Editing an antibody Fv against an ArsR family regulator

A histidine set in a helix, among lysines, glutamates and a few nonpolar side chains, distinguishes this site on an ArsR family transcriptional regulator from Thermoproteota. The sequence may represent just one domain of the protein.

Target: MSLELSVVYEDNEVVVFKAPHDEELVELVHNYIKKKGRPVTWKELREVFGGIAGEDRLRKALHKLRERGLLIEVRGGIYATIDMPGAEKLLELMKKFKKLKKEHIEAVFGRIDTN

Starting Fv: VH: DVQLQESGPSLVKPSQTLSLTCSVTGDSISSGSWSWIRKFPGNRLEYMGYVDDEGDAIYNPSLKSRISITRDTSKNQYYLDLNSVTTEDTATYYCANRLGQYWGQGTLVTVSA VL: DIVLTQSPATLSVTPGNSVSLSCRASQSILFLLHWYQQKSHESPRLLIKAADIRESGIPSRFSGSGSGTDFTLSINSVETEDFGMYFCQQALQDPTTFGGGTKLEIK

Structure prediction before any mutation:
């Protein structure tokens, strides 16, 4: 999945994209995770968004998504959208466990790269 | 693609130690949990134990005094040692990741005098 | 240990018909039940994880349902390649345990 960014400059050698403002970044991050259909790690988000937003802006975007009830942090640094298939099972486990183990997430979604 | 392959002896004498190796390719064993499972004659499966992503092993209590599961992350291999075997330990031994998505082909180990 | 009881032990079916296989746990395992297929001379193959989530690459004719103690694997329109052993496994409590299996055979 490619990110849809606005072009601000283009010539025969280079294309320069407009960095997203904060609300555009929130939307881009939300859509990325939603289309993946599986939980994503902080590492994966840095790799995807690191060229267009700094880490502080990316963390702020994730915080906004969580505040809006659109994203859950199922374990530190691992994020899923609330409507993602399988997320309801993780929410059920989160009612029973203070903090989900990697095994709980993997039972629903398979191996997650946590490097 | 993740692939697992068991290796080791096919015949072990009673009272000896059964030692098996699982070689893993396509994934690093340091980031997951890795299991040994055996299938007895008669199609009964027994989960023997696993080594987790921190290198700690968790064993089936029925085997706890006899089993050791270890790993070598530099070789991307993990191991089964089963001490003091008897003919009752004759089975096909599988390595698999803990979720059961990837399995080795299995190796038949016969315990016989 | 959590005991998983699979029934029936053997299920004879004509290809094209649908079947349901049962797995009952001795205590609640929430939804943490996996289903495997094992054909002769092959390793087990994960079909369904977490009660009802089909593993990638598994045909849509396989589906799982249930929670708590009662679980079902359904195969719609059985094909000749589906014959073999089916095992359930609970993943809630160590030691993880397997059911005794159901043999699916041609009628």
């Amino acid at each position: 999945m490619s990110l849809e960014l606005s072009v601000v400059y283009e010539d025969n050698e280079v294309v320069v994209f407009k960095a997203p403002h904060d609300e555009e970044l929130v939307e881009l991050v939300h859509n990325y995770i939603k289309k993946k259909g599986r939980p994503v790690t902080w590492k994966e988000l840095r790799e995807v968004f690191g060229g267009i937003a700094g880490e502080d802006r990316l963390r702020k975007a994730l915080h906004k998504l969580r505040e809006r009830g659109l994203l859950i942090e199922v374990r530190g640094g691992i994020y899923a959208t609330i409507d993602m298939p399988g997320a309801e099972k993780l929410l059920e486990l989160m009612k029973k466990f203070k903090k989900l183990k990697k095994e709980h997430i993997e039972a629903v979604f398979g191996r997650i790269d946590t490097n | 693609d993740v692939q697992l392959q068991e290796s080791g002896p096919s015949l072990v004498k009673p009272s000896q130690t059964l030692s098996l190796t699982c070689s893993v390719t396509g994934d690093s064993i340091s980031s997951g949990s890795w299991s040994w499972i055996r299938k007895f004659p008669g199609n009964r499966l027994e989960y023997m134990g696993y080594v987790d992503d921190e290198g700690d092993a968790i064993y089936n209590p029925s085997l706890k005094s006899r089993i050791s599961i270890t790993r070598d992350t530099s070789k991307n291999q993990y191991y089964l040692d089963l001490n003091s075997v008897t003919t009752e330990d004759t089975a096909t031994y599988y390595c698999a990741n803990r979720l059961g998505q990837y399995w080795g082909q299995g190796t038949l180990v016969t315990v016989s005098a | 240990d959590i005991v998983l009881t699979q029934s029936p032990a053997t299920l004879s079916v004509t290809p094209g018909n649908s079947v349901s296989l049962s797995c009952r746990a001795s205590q609640s395992i929430l939804f943490l039940l996996h289903w495997y297929q094992q054909k002769s001379h092959e390793s087990p193959r994960l079909l369904i994880k977490a009660a009802d989530i089909r593993e990638s690459g598994i045909p849509s004719r396989f589906s799982g349902s249930g929670s708590g103690t009662d679980f079902t694997l359904s195969i719609n329109s059985v094909e000749t390649e589906d014959f073999g052993m089916y095992f359930c496994q609970q993943a809630l409590q160590d030691p993880t345990t397997f059911g005794g299996g159901t043999k699916l055979e041609i009628k």

Every structure and binding outcome here is a computed prediction, with no assay behind it. The binder's heavy and light chain residues carry the prefixes H: and L: and are numbered sequentially along each chain, not by an antibody scheme. Unprefixed residues belong to the target. Each candidate is built on the incumbent, the best design so far, and compared with it. The first incumbent is the starting Fv, which the model cannot place on the target with confidence.

1. The candidate carries L:Ala50Asp, and the predicted verdict is destabilizing for binding. The edit puts a negative charge in place of a methyl group in CDR-L2. Neither design settles into a reliable pose, so contacts cannot explain the decline. The starting Fv stays.

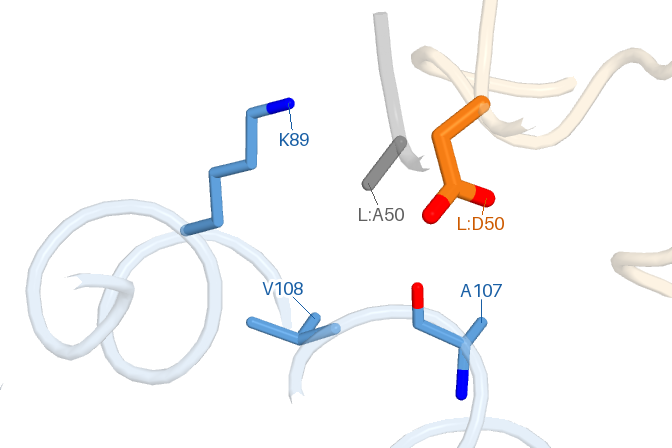
L:Ala50Asp near Lys89, Ala107 and Val108, with the old side chain in gray, the new one in orange and target residues in blue. Each close-up shows one of several predicted models, with close polar atoms joined by dashes; the text counts only contacts that most of the models share.

2. The verdict on H:Asp27Lys with L:Leu32Asn is reduced predicted binding. One edit reverses a charge in CDR-H1, and the other makes a nonpolar CDR-L1 position polar. The pose remains uncertain, so neither can be singled out, and both are dropped.

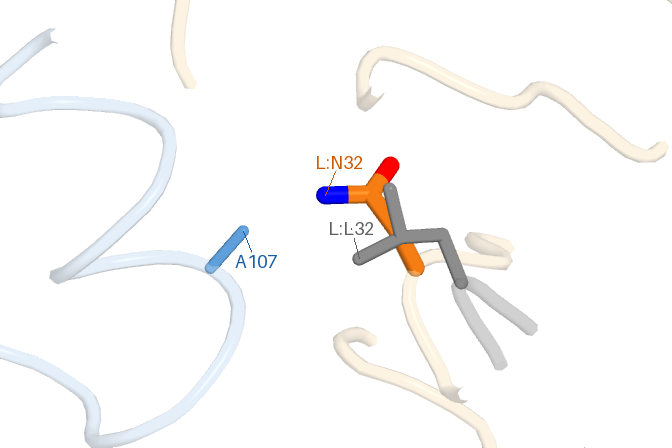
L:Leu32Asn beside Ala107.

3. Against the incumbent, H:Leu99Pro is predicted to make the Fv a better binder. A confident pose now appears, with this CDR-H3 proline resting against Glu106, Gly110 and Arg111. Proline restricts its own backbone, and may hold the loop in a shape that suits the place where the target's helix gives way to a loop. The candidate becomes the incumbent.

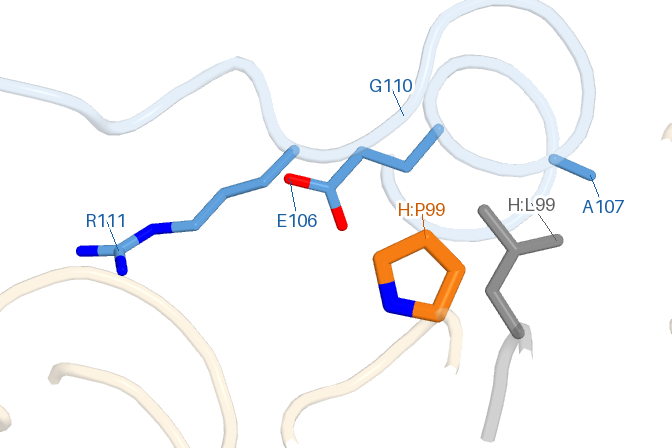
H:Leu99Pro with Glu106, Ala107, Gly110 and Arg111.

4. Next come L:Leu30Tyr and L:Lys49Ile, together predicted to be strongly destabilizing for binding. In the incumbent, L:Leu30 of CDR-L1 lies against Lys96 and Phe97, while the framework residue L:Lys49 meets Val108 and Phe109. The candidate has no dependable pose. Either the bulkier ring or the shorter, branched isoleucine could spoil the fit, and neither is kept.

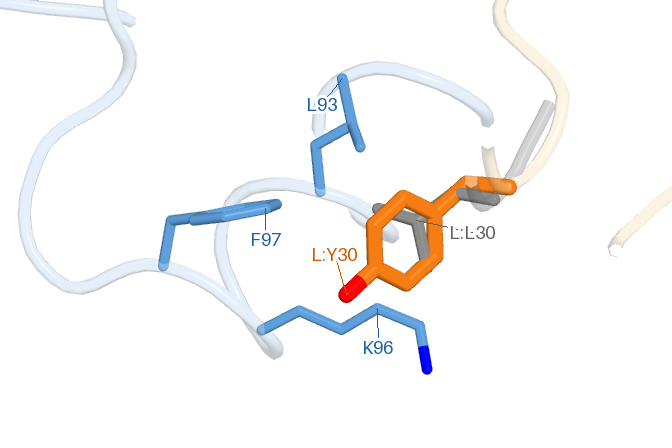
L:Leu30Tyr with Leu93, Lys96 and Phe97.

5. For L:Ile53Met, the computed verdict is improved binding. Isoleucine at this CDR-L2 position touches Lys89 and Val108. Methionine keeps both and adds Gly86, probably because its longer, flexible chain reaches farther. Elsewhere, the backbone of H:Ser28 gains a hydrogen bond to Arg111, while L:Leu92 parts from Phe97. The edit is carried forward.

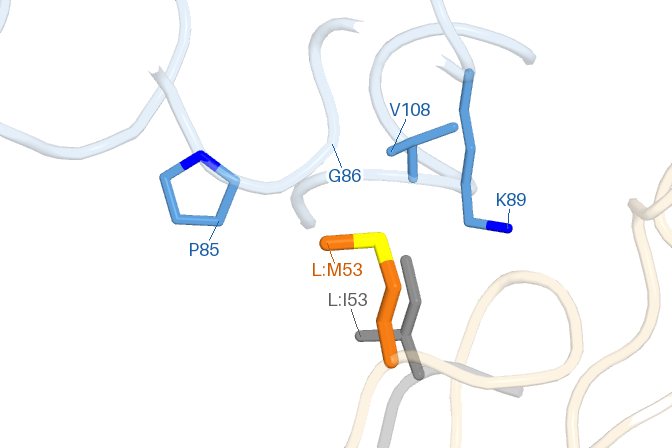
L:Ile53Met with Pro85, Gly86, Lys89 and Val108.

6. L:Ala50Leu is predicted to leave binding about where it was. Leucine retains alanine's backbone hydrogen bond and packing with Lys89, but trades Val108 for Ala107. H:Arg98 gains a salt bridge with Glu103, and L:Lys49 a hydrogen bond to the Ala107 backbone. Meanwhile H:Ser28 and H:Ser31 lose their backbone bonds to Arg111, and H:Pro99 leaves Gly110. Gains and losses seem to cancel, and alanine stays.

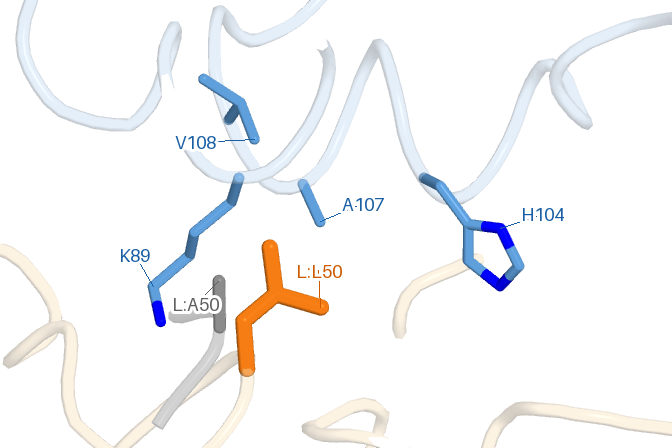
L:Ala50Leu with Lys89, His104, Ala107 and Val108.

7. Pairing H:Gln101Glu with L:Ala91Met is predicted to stabilize binding. In CDR-H3, glutamate does what glutamine did, lying against Gly110 and hydrogen bonding to the Arg111 backbone, though its charge may suit the arginine's neighborhood. In CDR-L3, alanine only grazes His104 and Ala107, whereas methionine sits firmly on Ala107. Their contributions cannot be separated, and both enter the incumbent.

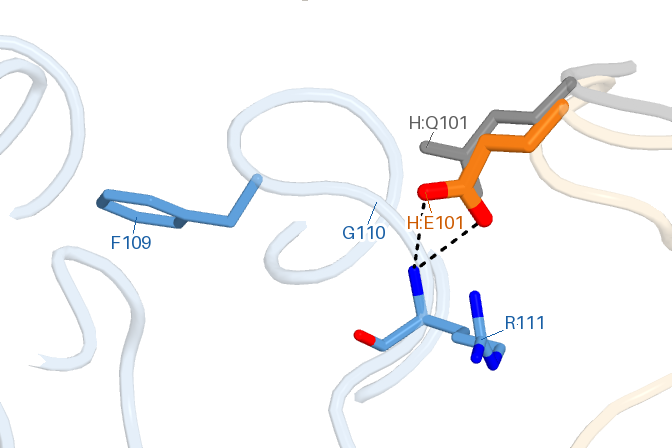
H:Gln101Glu with Phe109, Gly110 and Arg111.

8. The verdict on H:Tyr102Arg with L:Leu32Gly is sharply reduced predicted binding. H:Tyr102 in CDR-H3 only brushes Arg111, and L:Leu32 rests on His104. After the edits, the model can no longer place the Fv confidently. Arginine might be repelled by Arg111, and glycine leaves no side chain to cover His104, so either could be responsible. Both are discarded.

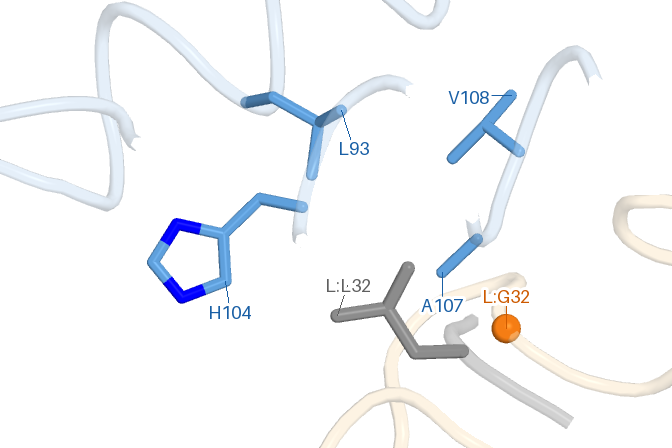
L:Leu32Gly with Leu93, His104, Ala107 and Val108.

9. With H:Ile58Tyr, the Fv is expected to bind much as the incumbent does. Neither side chain at this CDR-H2 position makes lasting contact with the target, which probably explains the tolerance. H:Asp27 and H:Trp34 pick up packing against Arg111, with no clear benefit. Isoleucine is retained.

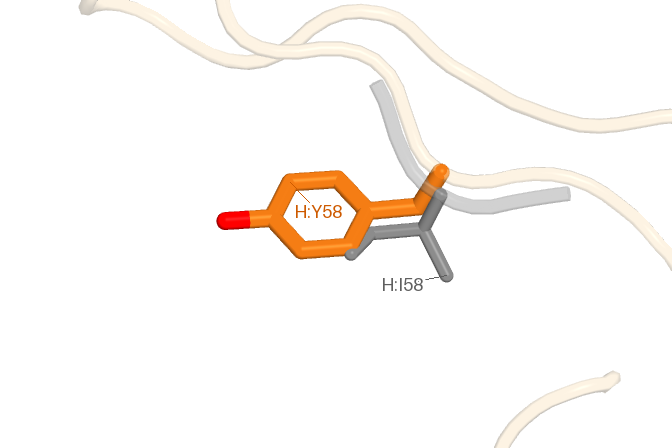
H:Ile58Tyr, with no target residue close enough to draw.

10. The edit L:Ala50Ile is computed to be strongly destabilizing for binding. Isoleucine touches Lys89, Val108 and now Ala107, but the backbone hydrogen bond to Lys89 disappears. L:Lys49 loses Phe109 and Gly110, and L:Met53 loses Val108, although L:Leu32 gains Leu93. Since leucine was tolerated, size alone is an unlikely cause. Branching next to the backbone may instead push the loop out of position. Alanine remains.

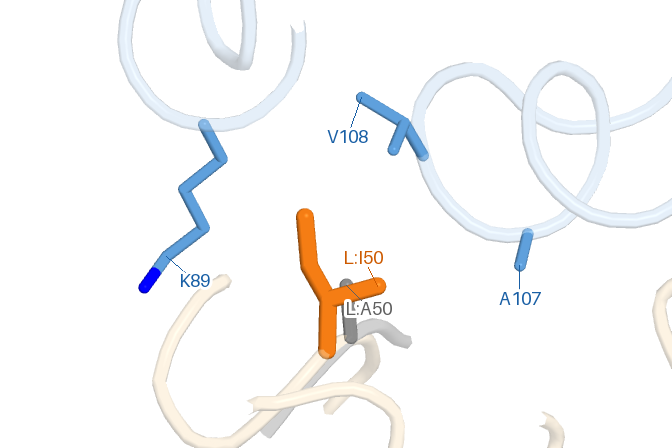
L:Ala50Ile with Lys89, Ala107 and Val108.

11. For H:Pro99His with L:Lys49Ser, the modelled verdict is reduced binding. Histidine hydrogen bonds to the backbone of Glu106 and Ala107 and lies against Ala107 and Gly110, but gives up proline's packing on Glu106 and Arg111. Serine merely skims Ala107 and Val108, where lysine covered Val108, Phe109 and Gly110. L:Met53 gains Pro85, while H:Glu101 loses its hold on Gly110 and Arg111. The new bonds apparently do not repay the losses, and the incumbent stands.

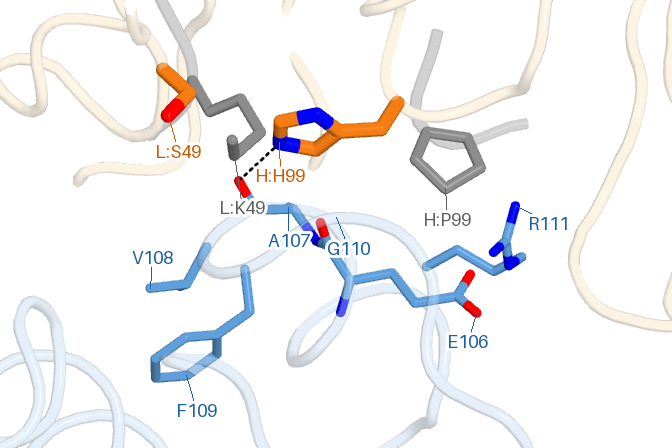
H:Pro99His and L:Lys49Ser along the target stretch from Glu106 to Arg111.

12. H:Glu101Lys with L:Lys49Arg is predicted to make a much poorer binder. Lysine at H:101 abandons Gly110 and the Arg111 backbone, plausibly because a positive charge is unwelcome there. Arginine at L:49 keeps Val108 and Phe109 but exchanges Gly110 for Ala107. L:Leu92 regains Phe97, yet H:Pro99 loses Gly110, L:Leu32 loses His104 and L:Met53 loses Gly86. The damage cannot be assigned to one edit, and neither is kept.

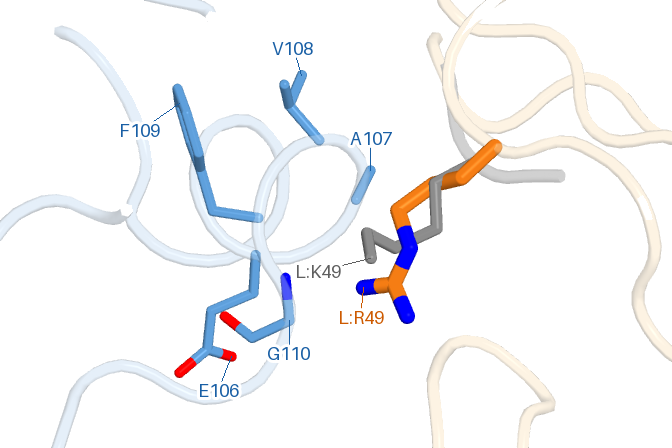
L:Lys49Arg with Glu106, Ala107, Val108, Phe109 and Gly110.

13. The candidate combining H:Ser28Arg and H:Pro99Lys is predicted to be strongly destabilized in binding. H:Ser28 in CDR-H1 scarcely reaches Asn115, whereas H:Pro99 sits against Glu106, Gly110 and Arg111. No trustworthy pose survives. Losing the rigid proline is a plausible cause, consistent with the leucine and histidine designs, but the added arginine may also contribute. The incumbent is unchanged.

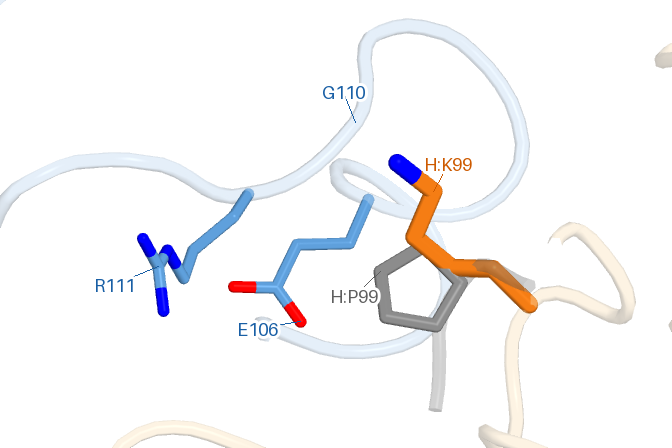
H:Pro99Lys with Glu106, Gly110 and Arg111.

14. The verdict on H:Ser31Arg with L:Pro95Ile is improved predicted binding. Serine in CDR-H1 hardly touches Asp113. Arginine extends along Asp113 and Asn115 and hydrogen bonds to the latter, despite approaching the like charge of Lys43. Position L:95 in CDR-L3 has no steady contact before or after, so any effect there is probably indirect. H:Glu101 adds packing on Arg111, L:Phe31 on Val108 and L:Leu32 on Leu93. Both edits go forward and share the credit.

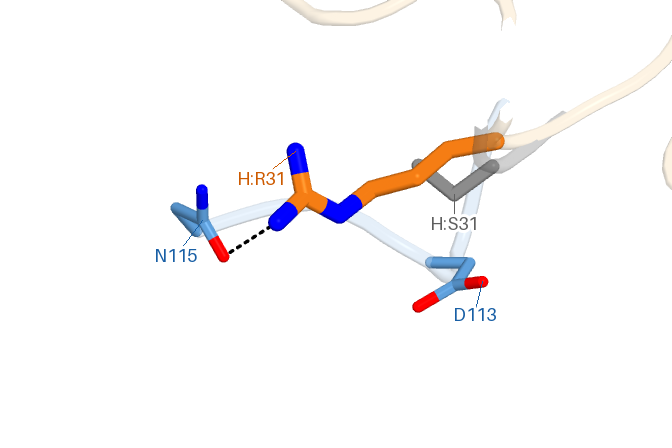
H:Ser31Arg with Asp113 and Asn115.

15. Against the incumbent, H:Glu101Tyr with L:Leu32Phe is expected to bind far less well. Tyrosine stays on Gly110 and bonds to its backbone, but loses glutamate's grip on Arg111. Phenylalanine keeps Leu93 and His104 and adds Ala107. L:Lys49 gains a bond to the Val108 backbone but leaves Phe109, H:Pro99 leaves Glu106, and L:Phe31 leaves Val108. H:Arg31 now presses against the similarly charged Arg111. One or both rings may be too bulky, and the pair is dropped.

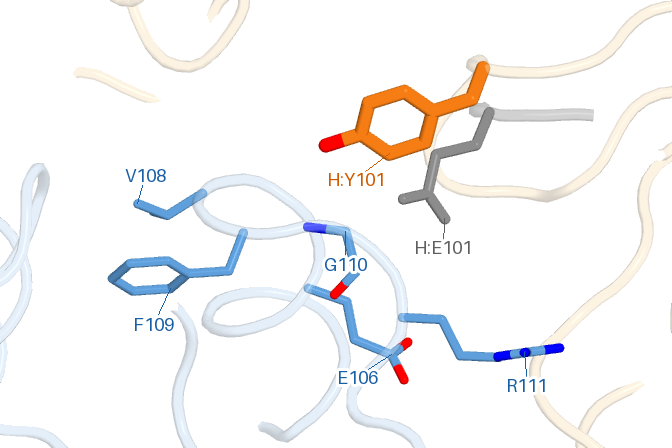
H:Glu101Tyr with Glu106, Val108, Phe109, Gly110 and Arg111.

16. L:Leu92Pro is predicted to be strongly destabilizing for binding. The backbone of this CDR-L3 leucine hydrogen bonds to His104, whereas proline makes no stable contact. Proline lacks an amide hydrogen and constrains the loop, and either property could break that bond. H:Arg98 also loses its packing on Glu103, and H:Glu101 its packing on Arg111. Leucine stays.

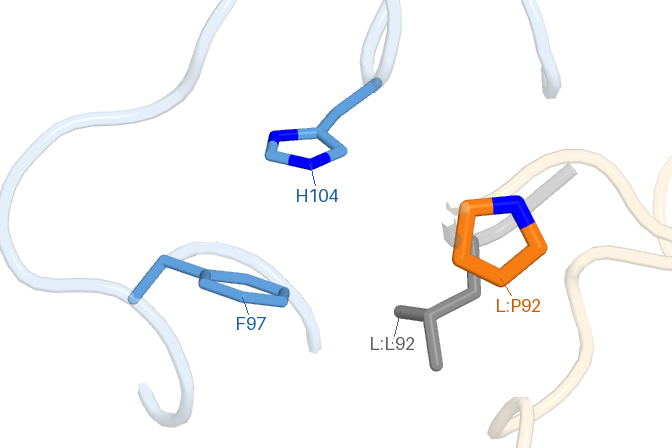
L:Leu92Pro with Phe97 and His104.

The best design overall is candidate 14, which carries H:Ser31Arg, H:Leu99Pro, H:Gln101Glu, L:Ile53Met, L:Ala91Met and L:Pro95Ile. It has a confidently modelled interface and is predicted to bind far better than the starting Fv.

Final Fv: VH: DVQLQESGPSLVKPSQTLSLTCSVTGDSISRGSWSWIRKFPGNRLEYMGYVDDEGDAIYNPSLKSRISITRDTSKNQYYLDLNSVTTEDTATYYCANRPGEYWGQGTLVTVSA VL: DIVLTQSPATLSVTPGNSVSLSCRASQSILFLLHWYQQKSHESPRLLIKAADMRESGIPSRFSGSGSGTDFTLSINSVETEDFGMYFCQQMLQDITTFGGGTKLEIK

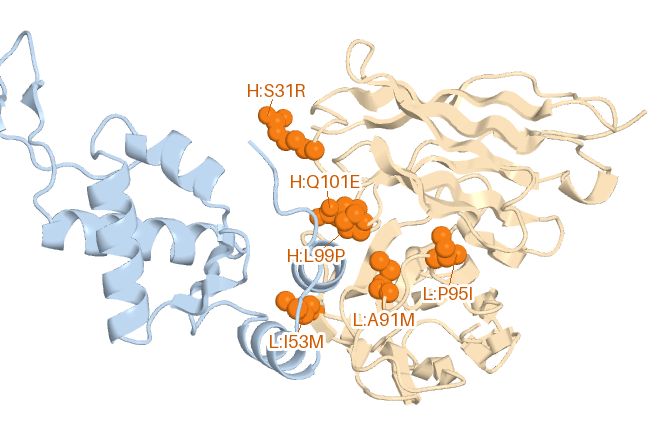
The final complex, with the target in pale blue, the binder in pale orange and side chains that differ from the start as orange spheres.

For this target, the predictions favor a close fit along the stretch from His104 to Arg111. They favor proline at H:99, against Glu106 and Gly110, and flexible methionine at L:53, spanning Gly86, Lys89 and Val108. Position L:50 does well with alanine and tolerates leucine, both of which keep the backbone bond to Lys89. Leucine at L:92 preserves the backbone bond to His104.

With less certainty, because these positions were edited only in pairs, the predictions favor glutamate at H:101, arginine at H:31, methionine at L:91, leucines at L:30 and L:32, and lysine at L:49. Around this core, the model places L:Phe31 against Leu93 and Val108, and forms salt bridges from H:Asp27 to Arg111, H:Asp53 to Lys102, L:Asp52 to Lys89 and L:Asp94 to Lys101.

The predictions argue against isoleucine or aspartate at L:50 and proline at L:92. More tentatively, they discourage replacing H:Pro99 or L:Lys49, putting positive charge at H:101 or H:102, and introducing aromatic rings at L:30, L:32 or H:101. They favor an added contact mainly when the existing backbone hydrogen bonds and neighboring packing survive it.